Target, a DUF465 domain-containing protein from Gammaproteobacteria: MLGENHLLTTDFPEFKEMIQTLCEQDNQFKQENSRYSLLDKEIRELELSNTPISDDEMHKLKHDRSVLKDALYARLKQMPA

Starting nanobody binder, numbered sequentially along the chain: QVQLQESGGGSVQAGGSLRLSCVASGSIGSISFMDWYRQAPGKQRELVAGIARYGNTLYGDFVKGRFTISRDNAKNTVYLQMDSLKPEDTAVYYCAAIEPLTSPRPLSYWGHGTQVTVSS

Predicted starting complex, target first:
């Protein structure tokens, strides 16, 4: 399953090639993108499963996902086109 | 704040196994991920495995099914079971905990590291 980079590229299709390049060249970006993808997978699995989770916990996970996404986007905006 | 304590490192011959443990304490309710990293002398630190709060996992490409990350929430402990060890797995292994924030960078907490040495 290779969906992690694809999820960020789904949100920012105009940066698809830059995302791939940064994942190859910048270990910190690669690690942060992997964490964003892992958190997104966890949120999706929790929403699709019968596993109980409180509304407060789900809101925290979604907030954390937004924080990671914003950090990744800020890095993409700093790169030369 | 979060404190991390690794244990379980040591020396083993190639083909052997080790189980690393990382106990987390402090304000752990804000932690989204717990990860294992490793760093060999002269090399960059690299991700070995990560586990999210509710159990989803991620592995570095070099792992190839040889290592398994797991957690025991009652003990606030994350484990790394390392099987089929190779000499190139020799490194200091670090536990890390990740707390996303509203700032541009998530906060990371790191343990002191535990040495793993694999002899040929």
């Amino acid at each position: 399953m290779l969906g992690e980079n694809h999820l960020l590229t789904t949100d920012f299709p105009e940066f698809k090639e830059m995302i791939q390049t940064l994942c190859e060249q910048d270990n910190q970006f690669k690690q942060e993108n992997s964490r964003y993808s892992l958190l997104d997978k966890e949120i999706r699995e929790l929403e699709l499963s019968n596993t109980p989770i409180s509304d407060d916990e789900m809101h925290k996970l979604k907030h954390d996902r937004s924080v990671l996404k914003d950090a990744l986007y800020a890095r993409l905006k700093q790169m030369p086109a | 704040q979060v404190q991390l304590q690794e244990s379980g490192g040591g020396s083993v011959q190639a083909g052997g196994s080790l189980r690393l443990s990382c106990v987390a304490s402090g304000s752990i309710g804000s932690i989204s991920f717990m990860d294992w990293y490793r760093q060999a002398p002269g090399k960059q630190r690299e991700l070995v495995a990560g586990i999210a709060r509710y159990g989803n996992t991620l592995y570095g490409d070099f792992v190839k099914g040889r290592f398994t990350i797991s957690r025991d929430n009652a003990k606030n402990t994350v484990y790394l079971q390392m099987d089929s060890l190779k000499p190139e797995d020799t490194a200091v292994y670090y536990c890390a905990a990740i707390e996303p924030l509203t700032s541009p960078r998530p906060l990371s907490y790191w343990g002191h590291g535990t040495q793993v040495t694999v002899s040929s």

All structures and effects on binding described here were computed predictions, not measurements.

The first step, R53H + Y54Q + N56I + L58K in the binder's CDR2 loop, was expected to give a much weaker binder. The original residues had covered target L38, E42 and their neighbours, with binder Y54 reaching a hydrophobic patch of target L46, I53 and L61. The variant could not be placed reliably, so its contacts were unknown. The starting design remained the baseline.

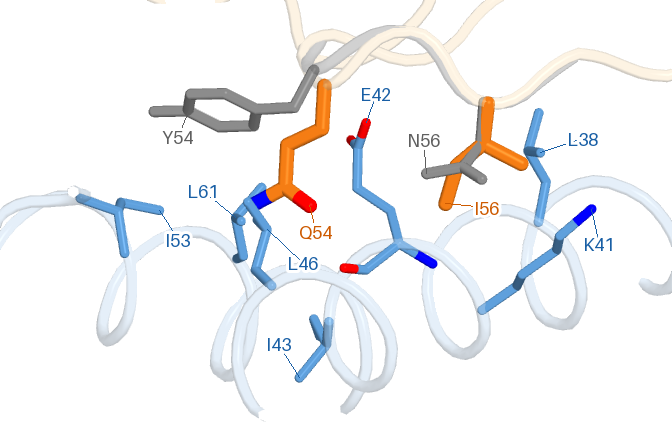
Y54Q + N56I laid onto the earlier pose near target L38, E42, L46 and L61, with old side chains gray, new ones orange and target residues blue. In every panel, a dashed line is a polar contact in that particular model; some don't hold up in repeat predictions, and the text doesn't count them.

G55R + N56K + L58F + R105K was expected to weaken binding. The backbone of binder G55 had hydrogen-bonded to target E42, with binder N56 resting against target K41 and E42. Added bulk and positive charge may have suited this turn poorly, but no dependable pose emerged to show it.

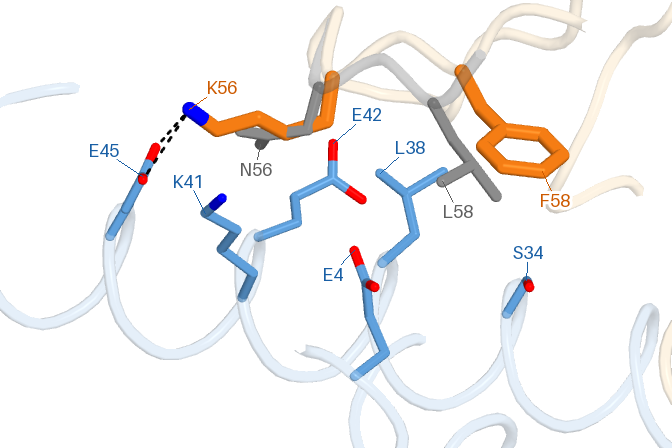
N56K + L58F near target S34, L38, K41 and E42.

With P100F in CDR3, the design was expected to be a stronger binder, and it became the baseline. Proline had contacted target D64 and L68. Phenylalanine kept both, reached target V67 and made a backbone hydrogen bond to target H63. The larger ring probably covered this partly hydrophobic stretch of helix better. Elsewhere, binder R53 gained a salt bridge to target E57, while binder A52 lost its packing.

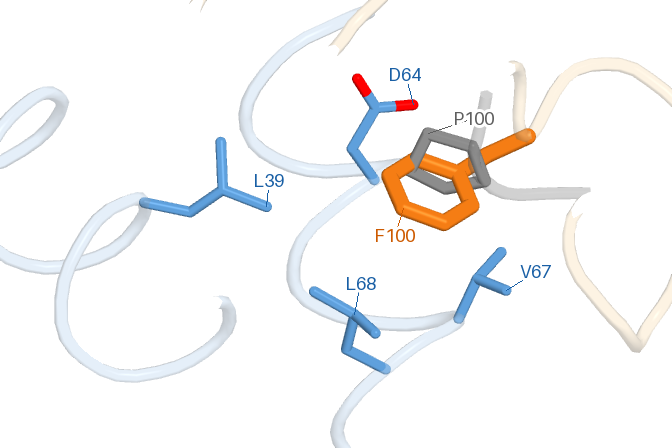
P100F beside target L39, D64, V67 and L68.

F100Y left the expected binding about the same and was not kept. Tyrosine lay against the same target residues, D64, V67 and L68, without the backbone bond to H63. This suggested that the ring mattered more than that bond.

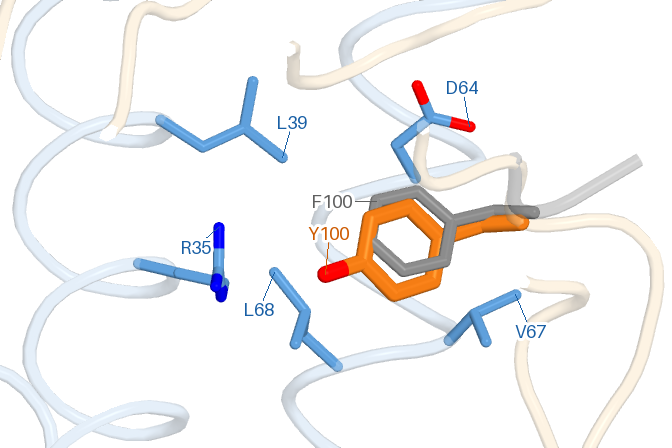
F100Y beside target R35, D64, V67 and L68.

From S32G + R53G + L58F + F100L, a much weaker binder was expected. The glycines removed a serine that had hydrogen-bonded to target K60 and D64 and an arginine paired with target E57, while leucine replaced the CDR3 ring. With no trustworthy pose, these effects could not be separated.

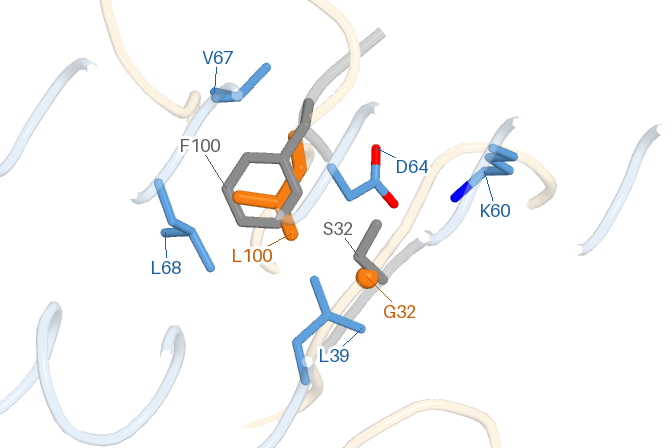
F100L + S32G near target K60, D64, V67 and L68.

The next step, Y54R + L58I, was expected to bind about as well as the baseline, which stayed in place. Arginine gave up tyrosine's contacts with target I53 and E57, but still lay along target L46 and L61 and formed a salt bridge with E42. Isoleucine retained only target L38 among leucine's partners. The new charge pair may have offset these losses and two lost backbone bonds to target E42.

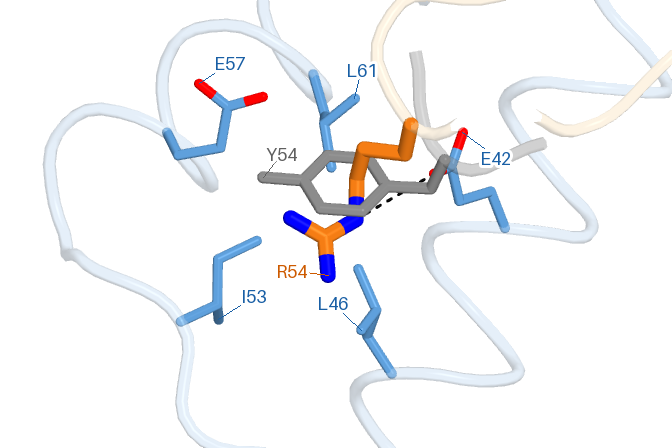
Y54R among target E42, L46, I53, E57 and L61.

L101P made no appreciable difference to predicted binding and was set aside. Leucine had only grazed target H63. Proline made a backbone hydrogen bond to it as binder F100 lost its own, apparently an even trade.

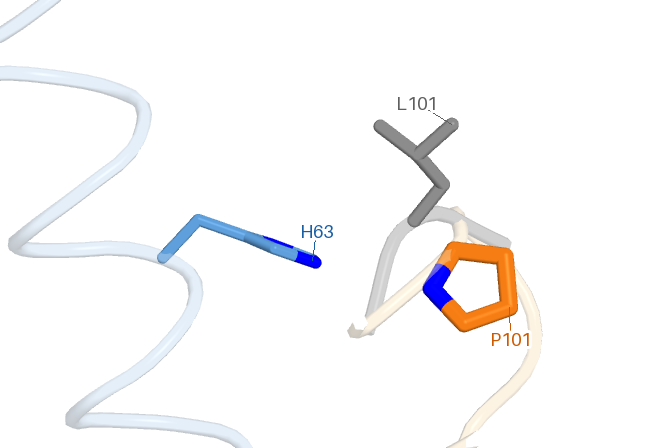
L101P beside target H63.

S32G + N56L + T57F + F100L was expected to produce a far weaker binder. It removed side chains that had hydrogen-bonded to target K60, D64 and E42, along with the ring over target V67 and L68. Binder T57 had made little contact. No reliable complex was obtained, and no single substitution could be blamed.

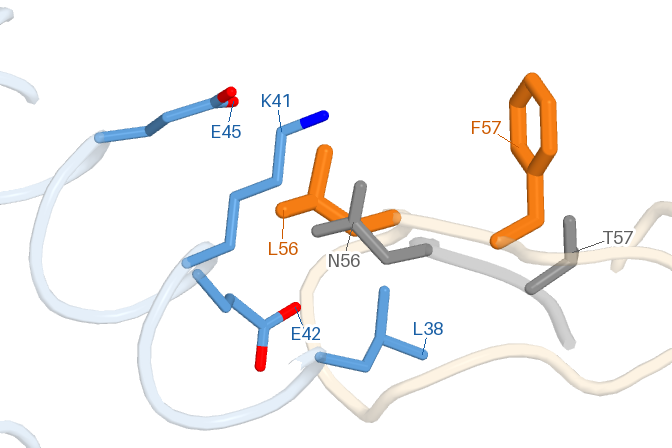
N56L + T57F near target L38, K41, E42 and E45.

The lone CDR1 substitution D35G was expected to make a weaker binder. Aspartate had formed a salt bridge with target R35, whereas glycine made no lasting contact. The pose shifted, and despite some new contacts, binder S30 and S32 lost their hydrogen bonds to the target helix bearing K60 and D64. The charge pair probably helped hold the nanobody in position.

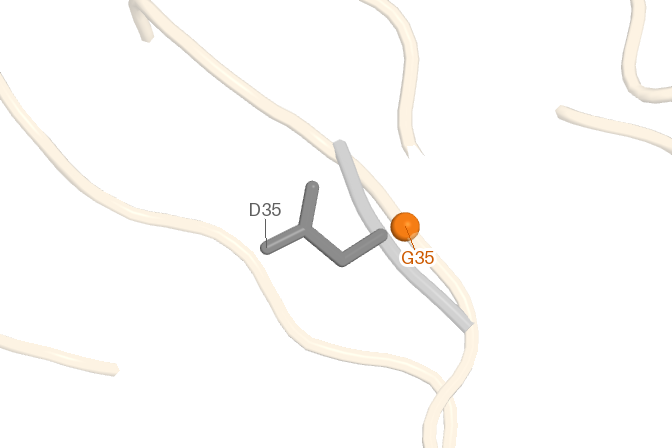
D35G, with the old binder laid onto the new pose.

P104I gave a binder of similar expected strength and was not adopted. Both side chains only brushed target V67, so the extra hydrophobic surface seemed to go unused.

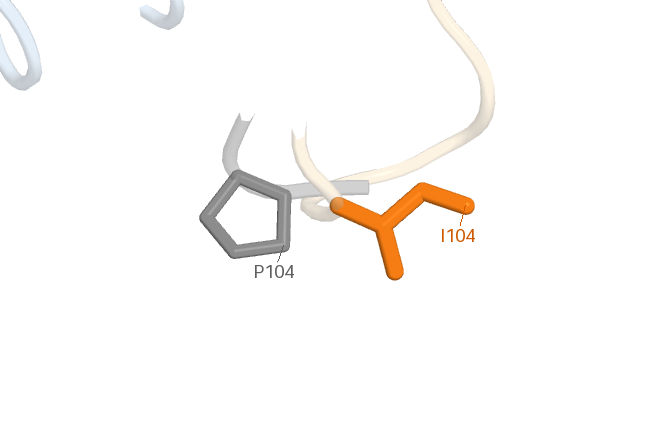
P104I, with no target residue near enough to draw.

After Y54N + L58P + F100N + S103D, the design was expected to be a much weaker binder. Small polar side chains replaced both rings that had covered hydrophobic target surface, and proline replaced a leucine lying against target S34, R35 and L38. Lost packing was a plausible cause, although the variant's placement was uncertain.

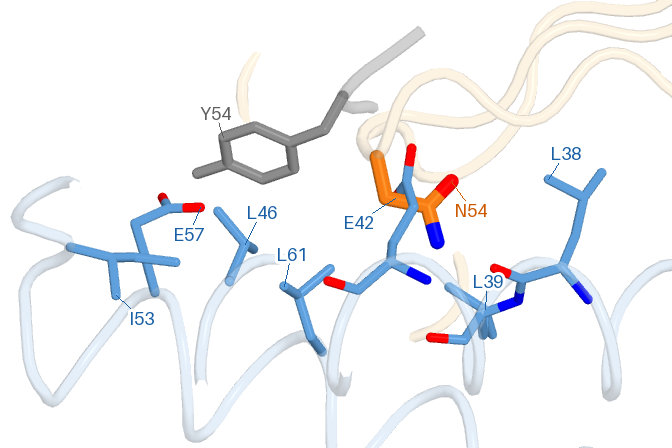
Y54N laid onto the earlier pose near target E42, L46, I53 and L61.

S30G + D35S + Y54G + I98M brought a large drop in expected binding. The binder lost both the acid paired with target R35 and the ring against target L46, I53 and L61. Either loss could have contributed, but there was no credible pose to inspect.

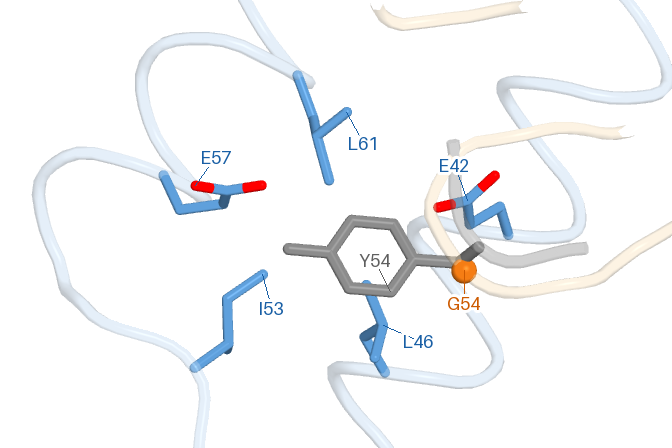
Y54G near target E42, L46, I53, E57 and L61.

For G29S + S30Y + L58I + F100I, the expectation was a weaker binder. Binder Y30 lacked serine's backbone bond to target K60, binder S32 also lost its bond to that lysine, and binder I58 no longer reached target R35. Binder I100 still covered target D64, V67 and L68 and added its own backbone bond to K60. A looser CDR1 or the missing ring may have been responsible.

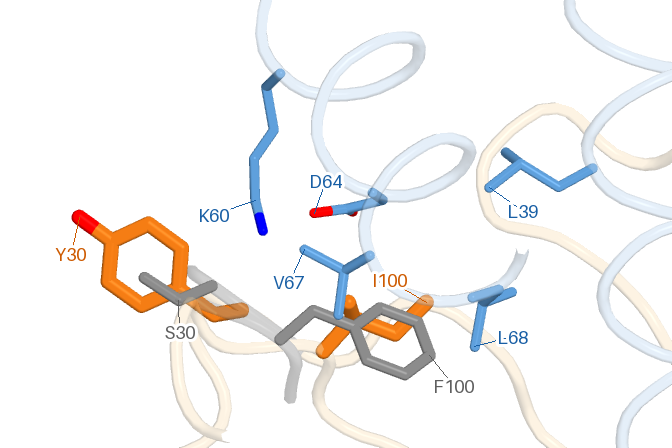
F100I + S30Y near target K60, D64, V67 and L68.

R53K + Y54N was expected to yield a weaker binder. Lysine did not maintain the salt bridge to target E57, and asparagine touched only target E42, leaving L46, I53 and L61. Binder G55 and N56 also lost their backbone bonds to target E42, suggesting that the whole loop was less well seated.

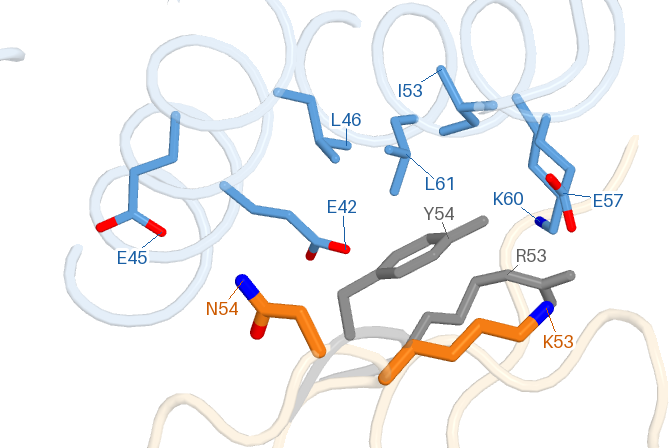
Y54N + R53K near target E42, L46, E57 and L61.

I98L + P104G in CDR3 was expected to give a stronger binder, and both substitutions joined P100F in the baseline. Leucine settled against target R35, which isoleucine had scarcely reached, while glycine only skimmed target H63 and V67. Binder F100 lost its backbone bond to target H63. Better packing along the arginine or a more accommodating loop could have explained the gain.

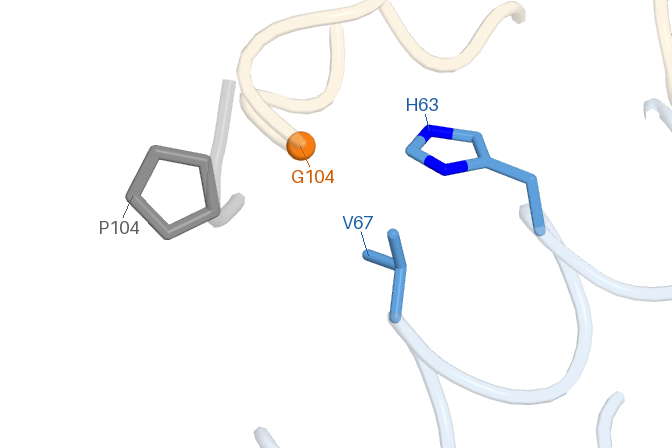
P104G near target H63 and V67.

S32Q + T57K + L98R + L101N was expected to bind more weakly than this new baseline. Glutamine lost serine's hydrogen bonds to target K60 and D64, and asparagine lost a backbone bond that binder L101 now made to target H63. Binder R98 formed a salt bridge with target E32 but sat near target R35, where repulsion may have cancelled the benefit.

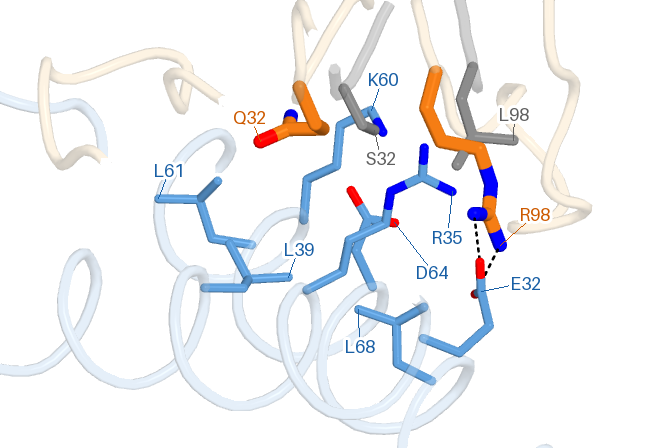
S32Q + L98R near target E32, R35, K60 and D64.

With P106W, expected binding was essentially unchanged, and the baseline stood. Proline had made no consistent contact, whereas tryptophan reached target E32, V67 and A71. The contacts did not explain why this added packing brought no gain.

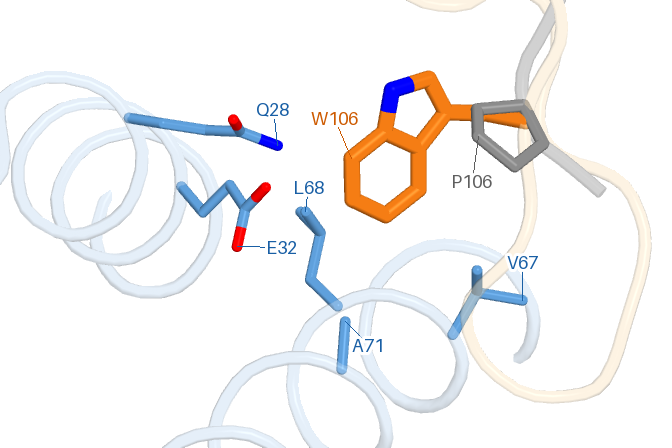
P106W near target Q28, E32, V67 and A71.

A52L + R53K + Y54F + T57S was expected to make a stronger binder and was carried forward. Where alanine had made only glancing contact, leucine fitted against target L38, L39 and E42. Lysine kept the salt bridge to target E57 without arginine's close approach to the like-charged target K60. Phenylalanine preserved tyrosine's packing but not its hydrogen bond to target E57, and binder S57 stayed peripheral. Binder N56 gained a hydrogen bond to target K41. Fuller packing and less repulsion were plausible reasons, though no substitution was tested alone.

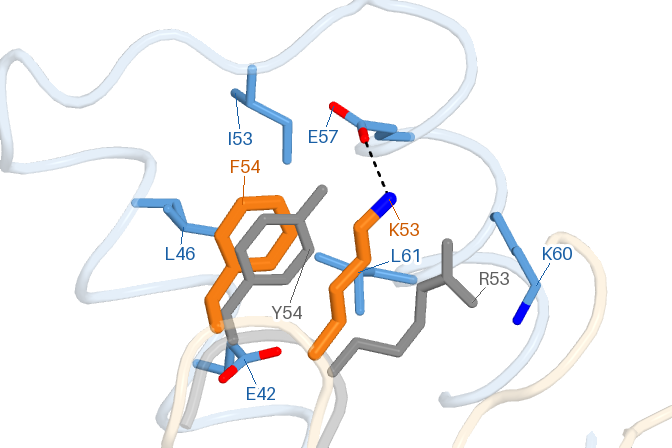
Y54F + R53K among target E42, L46, I53, E57, K60 and L61.

N56V by itself was expected to give a much weaker binder and was discarded. Valine kept the packing against target L38, K41 and E42 and the backbone bond to E42, but lost asparagine's side-chain hydrogen bonds to target K41, E42 and E45. This charged patch appeared to need a polar partner, consistent with the earlier steps that placed isoleucine or leucine there.

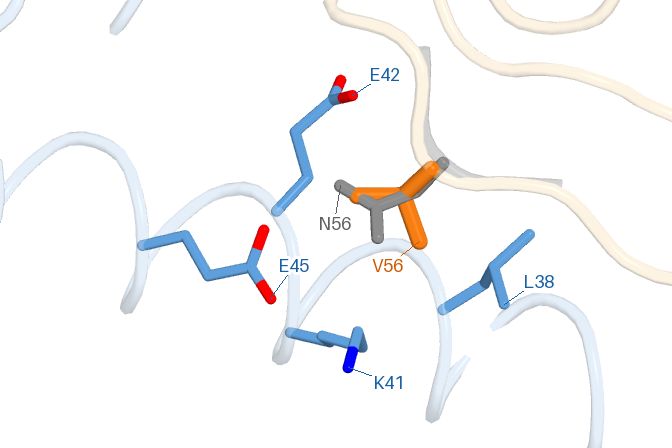
N56V beside target L38, K41, E42 and E45.

The best design carried A52L + R53K + Y54F + T57S + I98L + P100F + P104G and was expected to be a much stronger binder than the start, with a confidently modelled interface: QVQLQESGGGSVQAGGSLRLSCVASGSIGSISFMDWYRQAPGKQRELVAGILKFGNSLYGDFVKGRFTISRDNAKNTVYLQMDSLKPEDTAVYYCAALEFLTSGRPLSYWGHGTQVTVSS

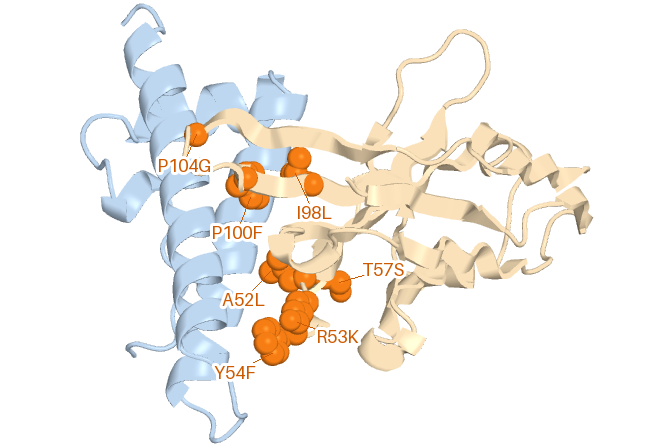
The whole final complex, with the target pale blue, the binder pale orange and side chains that differ from the start as orange spheres.

Overall, the predictions favored a binder that covered two hydrophobic patches. An aromatic ring at binder position 100 suited target V67 and L68. Binder position 54 needed enough reach to meet target L46 and L61, which phenylalanine, tyrosine and, in one combination, arginine supplied. Leucines at binder positions 52, 58 and 98, together with binder F33, lined the target helix around R35, L38 and L39.

The favored polar anchors were binder D35 opposite target R35, and binder N56 among target K41, E42 and E45, each supported by a single substitution. Evidence from combinations also pointed to binder S32 for target D64 and a positive residue at binder position 53 for target E57. The predictions argued against trimming these anchors to glycine, making binder position 56 hydrophobic, or putting small polar residues at binder positions 54 and 100. Extra bulk at binder positions 104 and 106 offered no expected benefit.